The antibody Fv followed here covered a largely helical surface of a helix-turn-helix transcriptional regulator from Veillonella, where charged and nonpolar side chains lay side by side, flanked by loops.

Target sequence: MKKHAKLKGLRNQCDLSQKKVGEQLGITAQAYNSKENGKTQFTYSECLVIRDMLAERLGTTLTIDELFA

Starting design: VH: EVQLVESGGGLVQPGGSLRLSCATSGYTDDGYALHWMRQAPGKGLEWVAGIALANGRTSYADSVKGRFTISVDKSKNTLYLQMNSLRAEDTAVYYCARPGFPVLNEGGNYKSVWGQGTLVTVSS VL: DIQMTQSPSSLSASVGDRVTITCRASQDIEGTLNWYQQKPGKAPKLLIYYADNLQSGVPSRFSGSGSGTDYTLTISSLQPEDFATYYCQQRIDWPLTFGAGTKVEIK

Structure prediction before any mutation:
């Protein structure tokens, strides 16, 4: 599976740890790390939450495709 | 518990100015945005402005661009809306709101919060 | 800006009826849609987030569905306390636009 480099970049730009995002998704930091590095897949619900979380923090429009495709 | 309390509404003449305040309490994650919404009497809801707290980026509805300014004083935990060049169509109840973010696997805990609203009346 | 077209503007129904309210977005909003209930003199109350997720404390007779541009709020068995105005709101892009509202009246 494809590493999510743009997701990682934007998460770091927001000063969000993998643990913090994992808490929002109800998963561990290790589980989140696996998904962000492309070892396991995000569910659609997880993608929506992450996109909304980042977009709201940045005050910008983000799409699922640009973060997770 | 997160609470938002608006103040500063009142009667103002067309062309006048008014500053609304929204006191925030109960939650300290300053990476989210804050928003102003409004509702004219007997009418629907309208988004007015937003500010992203992490970077200070702002956005405005076309109907208020150039006349309204959204800002935050983090030291007072207060969101502001400076309203200039007021018009009759700006008459509304103004709400501040914090967006919610769902916590997955915790069953519907979205945590969106709206204030009670403050009335602005623009009339001669 | 994303326009939200909500229909109907009003409806009358009897207690126990199934009520359906629709919103259409002017472009794909990827399920990023909230439904609100508002009673006179009160701030809006969130019912549904991300199109089909029920907010905590909201009765299960409320449900949401849809994707892309077309979204629906359903009340499966209308109750007297459901007399209110309902609004959709897209949250994919600022400005965060609302539908015009649907006033639900009990016969």
């Amino acid at each position: 599976m494809k590493k999510h480099a743009k997701l990682k970049g934007l998460r770091n730009q927001c000063d969000l740890s993998q643990k913090k995002v994992g808490e929002q998704l109800g998963i561990t930091a290790q589980a989140y790390n696996s998904k962000e590095n492309g070892k396991t897949q995000f569910t659609y619900s997880e993608c929506l939450v992450i996109r909304d979380m980042l977009a709201e923090r940045l005050g910008t429009t983000l799409t699922i495709d640009e973060l997770f495709a | 518990e997160v609470q938002l309390v608006e103040s500063g509404g009142g009667l103002v003449q067309p062309g006048g100015s008014l500053r609304l305040s929204c006191a925030t309490s109960g939650y300290t994650d300053d990476g989210y945005a804050l928003h102003w919404m409004r509702q004219a009497p007997g009418k629907g809801l309208e988004w007015v402005a937003g500010i992203a707290l992490a970077n200070g980026r702002t956005s405005y509805a076309d109907s208020v661009k150039g006349r309204f300014t959204i800002s935050v004083d983090k030291s007072k935990n207060t969101l502001y809306l400076q309203m200039n060049s007021l018009r009759a169509e700006d008459t509304a109840v103004y709400y501040c709101a914090r967006p919610g973010f769902p916590v997955l696997n915790e069953g519907g805990n979205y945590k969106s919060v709206w204030g009670q609203g403050t009335l602005v009346t623009v009339s001669s | 800006d994303i326009q939200m077209t909500q229909s109907p503007s009003s409806l009358s129904a009897s207690v126990g009826d199934r009520v359906t309210i629709t919103c259409r977005a002017s472009q794909d909003i990827e399920g990023t849609l909230n439904w609100y209930q508002q009673k006179p003199g009160k701030a809006p109350k969130l019912l549904i987030y991300y199109a089909d997720n029920l907010q905590s404390g909201v009765p299960s007779r409320f449900s949401g569905s849809g994707s892309g541009t077309d979204y629906t709020l359903t009340i499966s068995s209308l109750q007297p306390e459901d007399f209110a105005t309902y609004y959709c709101q897209q949250r994919i892009d600022w400005p965060l636009t609302f539908g015009a509202g649907t006033k639900v009246e009990i016969k």

All structures and outcomes below came from computation, not experiment. Numbering is sequential along each chain, with H: and L: marking the binder's heavy and light chains; unprefixed residues are the target's.

At the start, CDR-H3 reached from Gln24 to the helix bearing Val49, Asp52 and Glu56. CDR-H1 and CDR-H2 met that helix's end, while the light chain covered Tyr44, Arg51 and the loop around Thr61.

## Variant 1

The first variant combined H:A33Y, H:V103Q and L:E30F. H:Ala33 had rested against Glu56, H:Val103 had grazed Glu23 and Gln24, and L:Glu30 had made a salt bridge with Arg51 and hydrogen bonds to Tyr44 and Ile64.

The predicted outcome was a loss of binding, and the starting design stayed. No reliable complex emerged. Crowding near Glu56 or removal of the salt bridge could have been responsible.

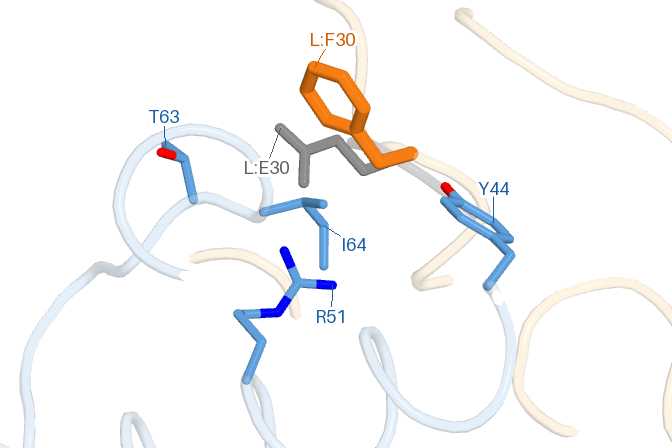
L:E30F overlaid on the earlier pose near Tyr44, Arg51 and Ile64, with the old side chain gray, the new one orange and target residues blue. In every panel, a dashed line is a polar contact in that particular model; the text follows the consensus of the predictions, so the two can differ.

## Variant 2

H:V103N alone replaced the valine that skimmed Glu23 and Gln24 with a similarly sized amide.

For this variant, predicted binding persisted essentially unchanged, so the mutation was not kept. H:Asn103 touched the same residues just as lightly, although H:Asn105 lost its hydrogen bond to the Leu25 backbone. Such a peripheral position probably had little stake in polarity.

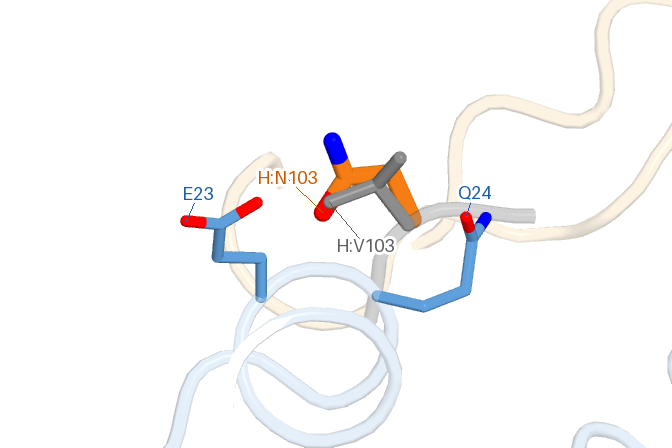
H:V103N beside Glu23 and Gln24.

## Variant 3

H:A33H and H:G100K enlarged two small residues: the alanine against Glu56 and a glycine that brushed Asp52.

Judged against the starting design, the modelled hold was looser, and both were dropped. The pose was too uncertain to read. Lysine near an aspartate looks attractive, but either side chain may have lacked room.

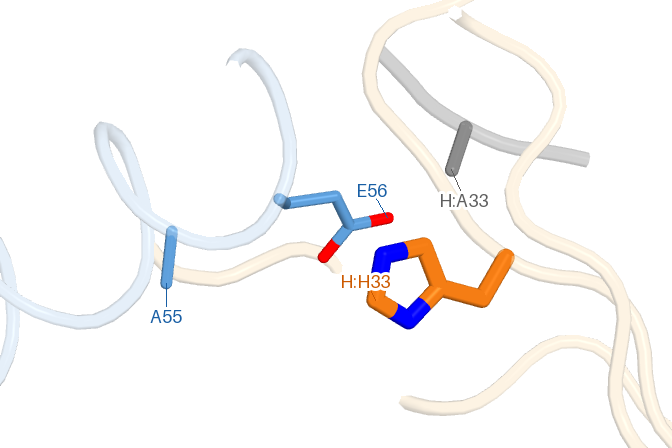
H:A33H near Ala55 and Glu56.

## Variant 4

Next came H:A54R and L:T32L. H:Ala54 had lain against Arg57, and L:Thr32 had hydrogen-bonded to Arg51.

This mutant was expected to bind more avidly, and it became the best design so far. H:Arg54 formed a salt bridge with Asp15, despite the like charge of nearby Arg57, while L:Leu32 packed against Leu48 and Arg51. Glu56 exchanged contacts with H:His35 and H:Pro99 for bonds to H:Arg98 and the H:Ala33 backbone. The new charge pair, the nonpolar packing or both may have helped.

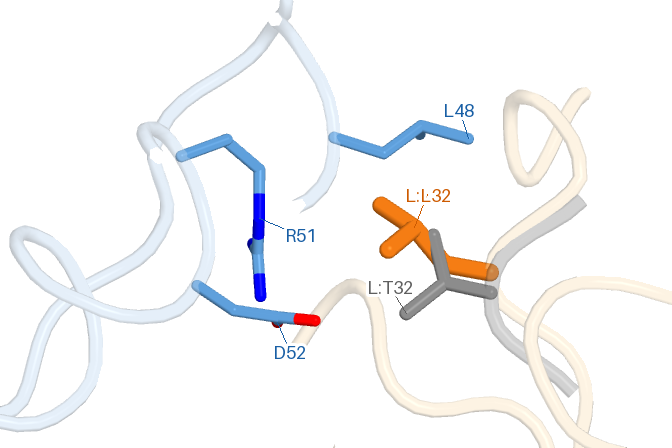
L:T32L among Leu48, Arg51 and Asp52.

## Variant 5

H:A52L enlarged a CDR-H2 alanine that lay in light contact with the stretch from Glu56 to Gly59.

Predicted affinity decreased sharply, and the alanine stayed. No credible pose was found, suggesting that the space at the helix's end held a methyl group but not a branched chain. Light contact need not mean spare room.

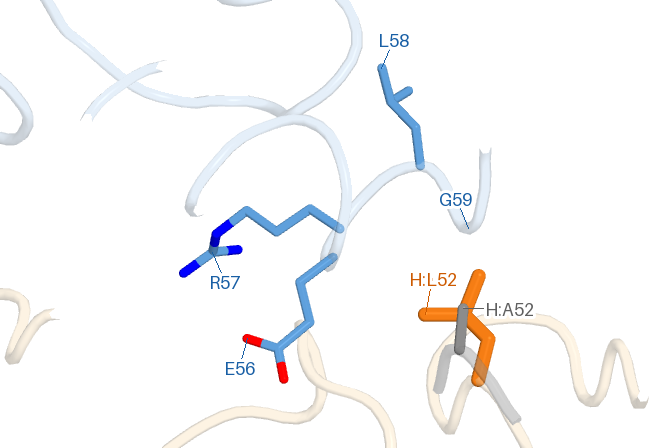
H:A52L facing Glu56, Arg57, Leu58 and Gly59.

## Variant 6

H:N105Y changed a CDR-H3 asparagine that by then touched Glu23 and hydrogen-bonded to its backbone.

The computed outcome was a loss, so the mutation was discarded. The tyrosine settled on Gly26 without that bond. Some contacts formed elsewhere, but Glu56 lost its bonds to H:Ala33 and H:Arg98, and L:Tyr50 its bond to Leu48. The ring may have shifted the wider interface.

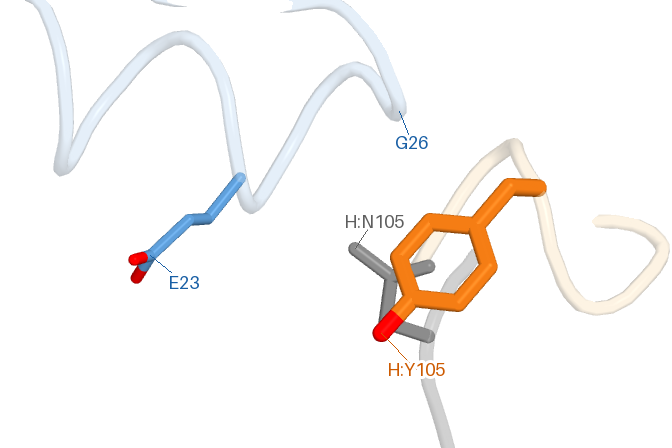
H:N105Y near Glu23 and Gly26, with the old binder overlaid on the new pose.

## Variant 7

H:F101Y added a hydroxyl to the CDR-H3 ring that lay on Asp52 and Met53.

For this variant, predicted binding improved, and it became the best design so far. The tyrosine itself only brushed Glu56, while H:Pro102 gained contact with Asp52 and L:Tyr50 lost its bond to Leu48. A hydroxyl may suit these polar surroundings, but the contacts did not explain the gain.

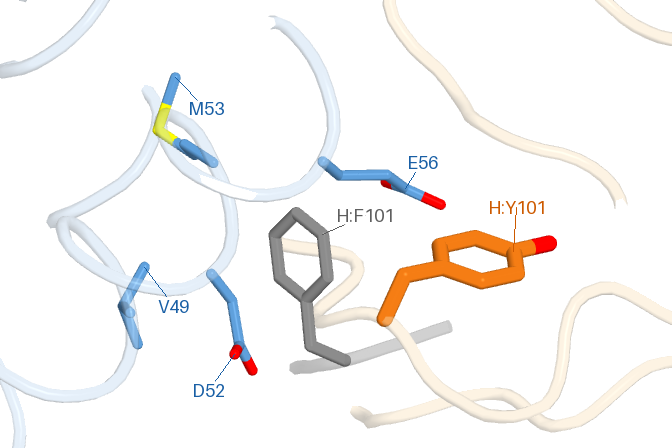
H:F101Y near Val49, Asp52, Met53 and Glu56.

## Variant 8

H:G31E and H:A33K put charges into CDR-H1. H:Gly31 had grazed Glu56 and Arg57, and H:Ala33 had bonded to Glu56 through its backbone.

Judged against the best design so far, the modelled hold was far looser, and neither was kept. No dependable pose remained. Each new charge had an opposite one nearby, but long side chains may have prevented the close approach that a backbone bond needs.

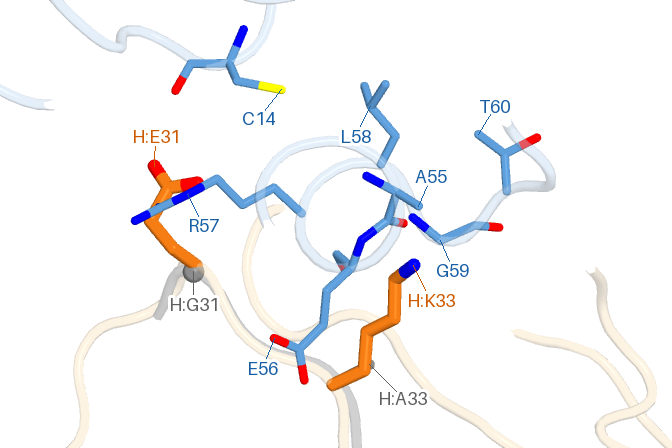
H:G31E and H:A33K overlaid on the earlier pose near Glu56 and Arg57.

## Variant 9

This variant carried H:R57F, H:P102E and H:L104Y. H:Arg57 had hydrogen-bonded to Gly59 and Thr60. H:Pro102 had touched Val49 and Asp52 and bonded to Gln24 through its backbone, and H:Leu104 had covered Glu23 through Leu25.

The mutant was predicted to bind far less avidly and was set aside. It gave no trustworthy complex. Possible causes included lost hydrogen bonds, a glutamate beside Asp52 and a CDR-H3 loop deprived of proline's rigidity.

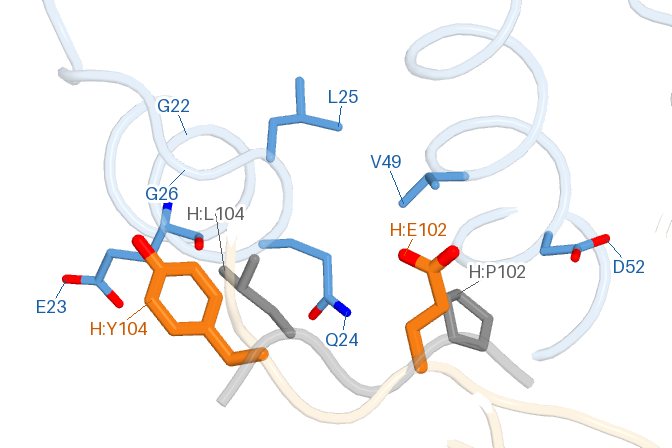
H:P102E and H:L104Y overlaid on the earlier pose near Gln24, Leu25, Val49 and Asp52.

## Variant 10

H:A33K was paired with H:V103R, replacing the alanine whose backbone bonded to Glu56 and the valine at the edge of Gln24.

Computed affinity fell steeply, and both were rejected. The pose was unresolved. Every variant that enlarged H:Ala33 had fared worse, which suggested a tight site, though none changed it alone.

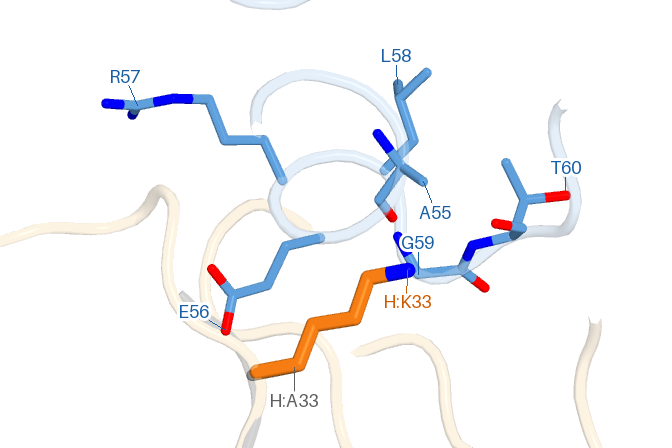
H:A33K overlaid on the earlier pose near Ala55, Glu56 and Arg57.

## Variant 11

H:D29W, H:Y101H and L:L32K came together. H:Asp29 had formed a salt bridge with Arg57, H:Tyr101 had skimmed Glu56, and L:Leu32 had packed against Leu48 and Arg51.

The predicted outcome was a large loss, and none was retained. With no reliable pose, the cause stayed uncertain, but the variant removed a charge pair and put a lysine where Arg51 could repel it.

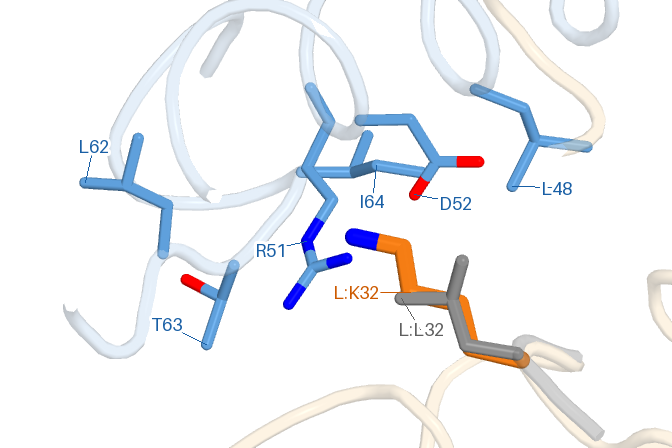
L:L32K overlaid on the earlier pose near Leu48, Arg51 and Asp52.

## Variant 12

H:V103N was combined with L:E30Y and L:D93S. H:Val103 had grazed Gln24, and L:Asp93 had hydrogen-bonded to Thr61. L:Glu30 had touched Thr63 and bonded to Tyr44, Ile64 and Asp65, close to the last one's negative charge.

For this variant, modelled binding improved, and all three were carried forward. L:Tyr30 kept the backbone bond to Tyr44, lay along Thr63 through Asp65 and hydrogen-bonded to Asp65. H:Asn103 packed on Gln24 and L:Ser93 on Thr61, while H:Arg57 lost its hydrogen bonds. Since H:V103N alone had been neutral, relief of repulsion at Asp65 was a plausible, unproven explanation.

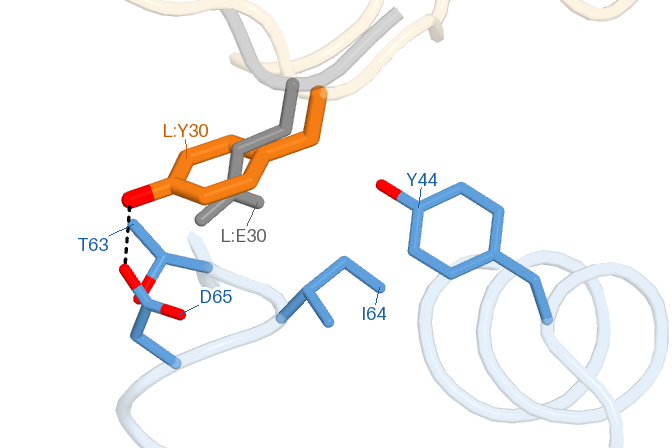
L:E30Y beside Tyr44, Thr63, Ile64 and Asp65.

## Variant 13

L:Y50N shortened a CDR-L2 tyrosine that lay across Leu48, Val49 and Asp52 and hydrogen-bonded to Asp52 and the Leu48 backbone.

Judged against the best design so far, the predicted hold was much looser, so the tyrosine stayed. Asparagine scarcely reached Leu48 and Asp52, and new contacts to Asp52 from H:Pro102 and H:Tyr110 did not compensate. The site apparently needed the ring's reach and surface as well as a polar tip.

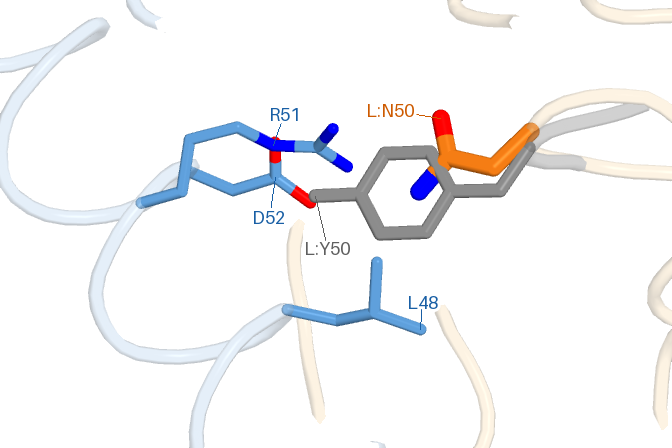
L:Y50N near Leu48, Arg51 and Asp52, with the old binder overlaid on the new pose.

## Variant 14

This variant brought H:R54V, H:N103W and L:Y50K. H:Arg54 had paired with Asp15, bonded to the Cys14 backbone and touched Arg57. H:Asn103 had rested on Gln24, and L:Tyr50 had spanned Leu48, Val49 and Asp52.

The mutant was expected to bind far less avidly and was not kept. No convincing complex formed. Losing the tyrosine might have sufficed, given variant 13, but valine also could not pair with Asp15.

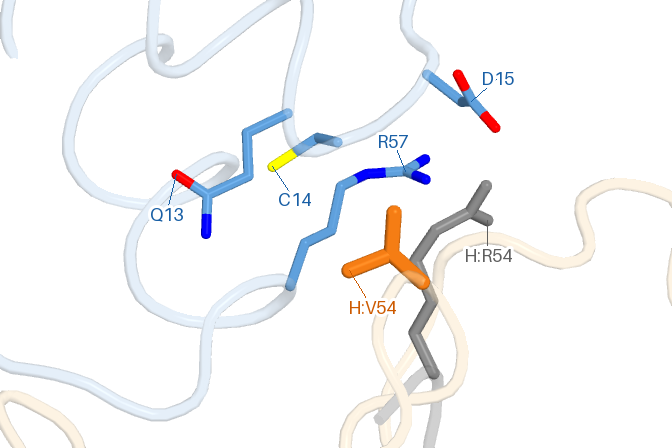
H:R54V near Cys14, Asp15 and Arg57.

## Variant 15

H:G56L, H:R57K and L:I92L were tried together. H:Gly56 had no lasting target contact, H:Arg57 had leaned on Gly59, and L:Ile92 had touched Thr63 and bonded to Arg51 through its backbone.

Predicted affinity increased, making this the best design so far. H:Lys57 hydrogen-bonded to the Gly59 backbone, and L:Leu92 kept the Arg51 bond while shifting its packing to Thr61. H:Leu56 still made no steady contact. A better fit to this target loop may have helped, though no mutation was isolated.

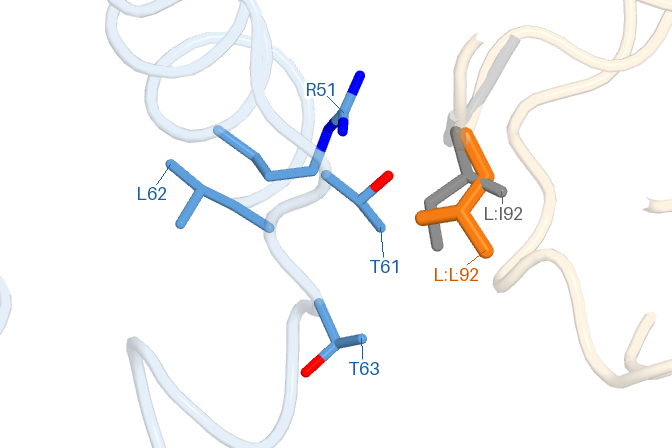
L:I92L near Arg51, Thr61 and Thr63.

## Variant 16

H:Y101K was joined by H:N105Y and L:S93I. H:Tyr101 by then packed against Gln24, Asp52, Met53 and Glu56 and hydrogen-bonded to Arg57. H:Asn105 touched Gly26, and L:Ser93 touched Thr61.

The computed outcome was a large loss, and all three were dropped. H:Lys101 merely brushed Gln24, the other two kept their partners, and H:Lys57 let go of Gly59. Removing the ring probably mattered, though H:N105Y had also been unfavorable alone.

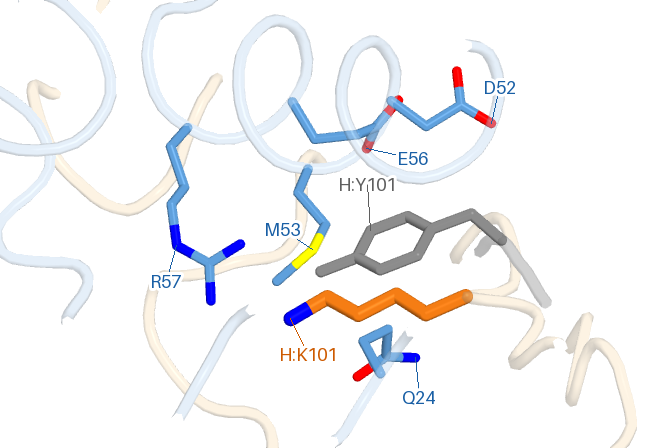
H:Y101K near Gln24, Asp52, Met53, Glu56 and Arg57.

## What the predictions favored

Variant 15 was the best design overall, with a confidently modelled interface and predicted binding far above that of the start. It carried H:A54R, H:G56L, H:R57K, H:F101Y, H:V103N, L:E30Y, L:T32L, L:I92L and L:D93S.

Final design: VH: EVQLVESGGGLVQPGGSLRLSCATSGYTDDGYALHWMRQAPGKGLEWVAGIALRNLKTSYADSVKGRFTISVDKSKNTLYLQMNSLRAEDTAVYYCARPGYPNLNEGGNYKSVWGQGTLVTVSS VL: DIQMTQSPSSLSASVGDRVTITCRASQDIYGLLNWYQQKPGKAPKLLIYYADNLQSGVPSRFSGSGSGTDYTLTISSLQPEDFATYYCQQRLSWPLTFGAGTKVEIK

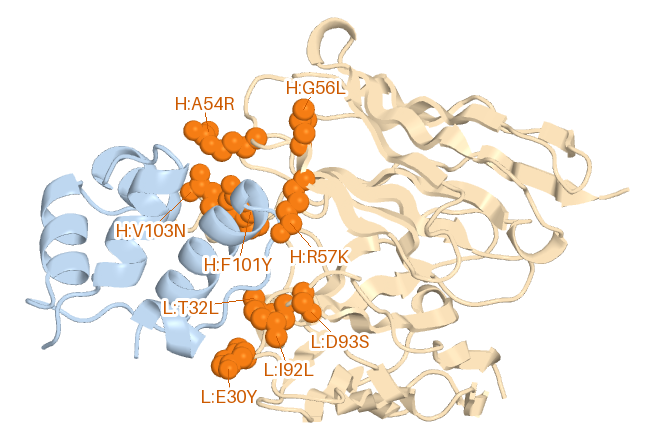
The final complex, with the target pale blue, the binder pale orange and side chains that differ from the start as orange spheres.

The predictions favored tyrosines on the helix running from Leu48 to Arg57, and single mutations supported both: L:Tyr50 over Leu48, Val49 and Asp52, and H:Tyr101 over Asp52, Met53 and Glu56. Beside them, L:Arg91 paired with Asp52 and Glu56, while H:Pro102 and H:Leu104 held Gln24 through backbone bonds and covered Val49.

On evidence from combined mutations, the target also appeared to prefer a long cation at H:54 for Asp15, a nonpolar residue at L:32 against Leu48, an uncharged hydrogen-bonding ring at L:30 beside Asp65, and lysine at H:57 for the Gly59 backbone.

The predictions argued against bulk at H:52 and probably H:33, where alanines sat close to the helix's end, against tyrosine at H:105, and against giving up the ring at L:50 or, less certainly, H:101. A nearby opposite charge was not reason enough to install a long side chain where it might not fit.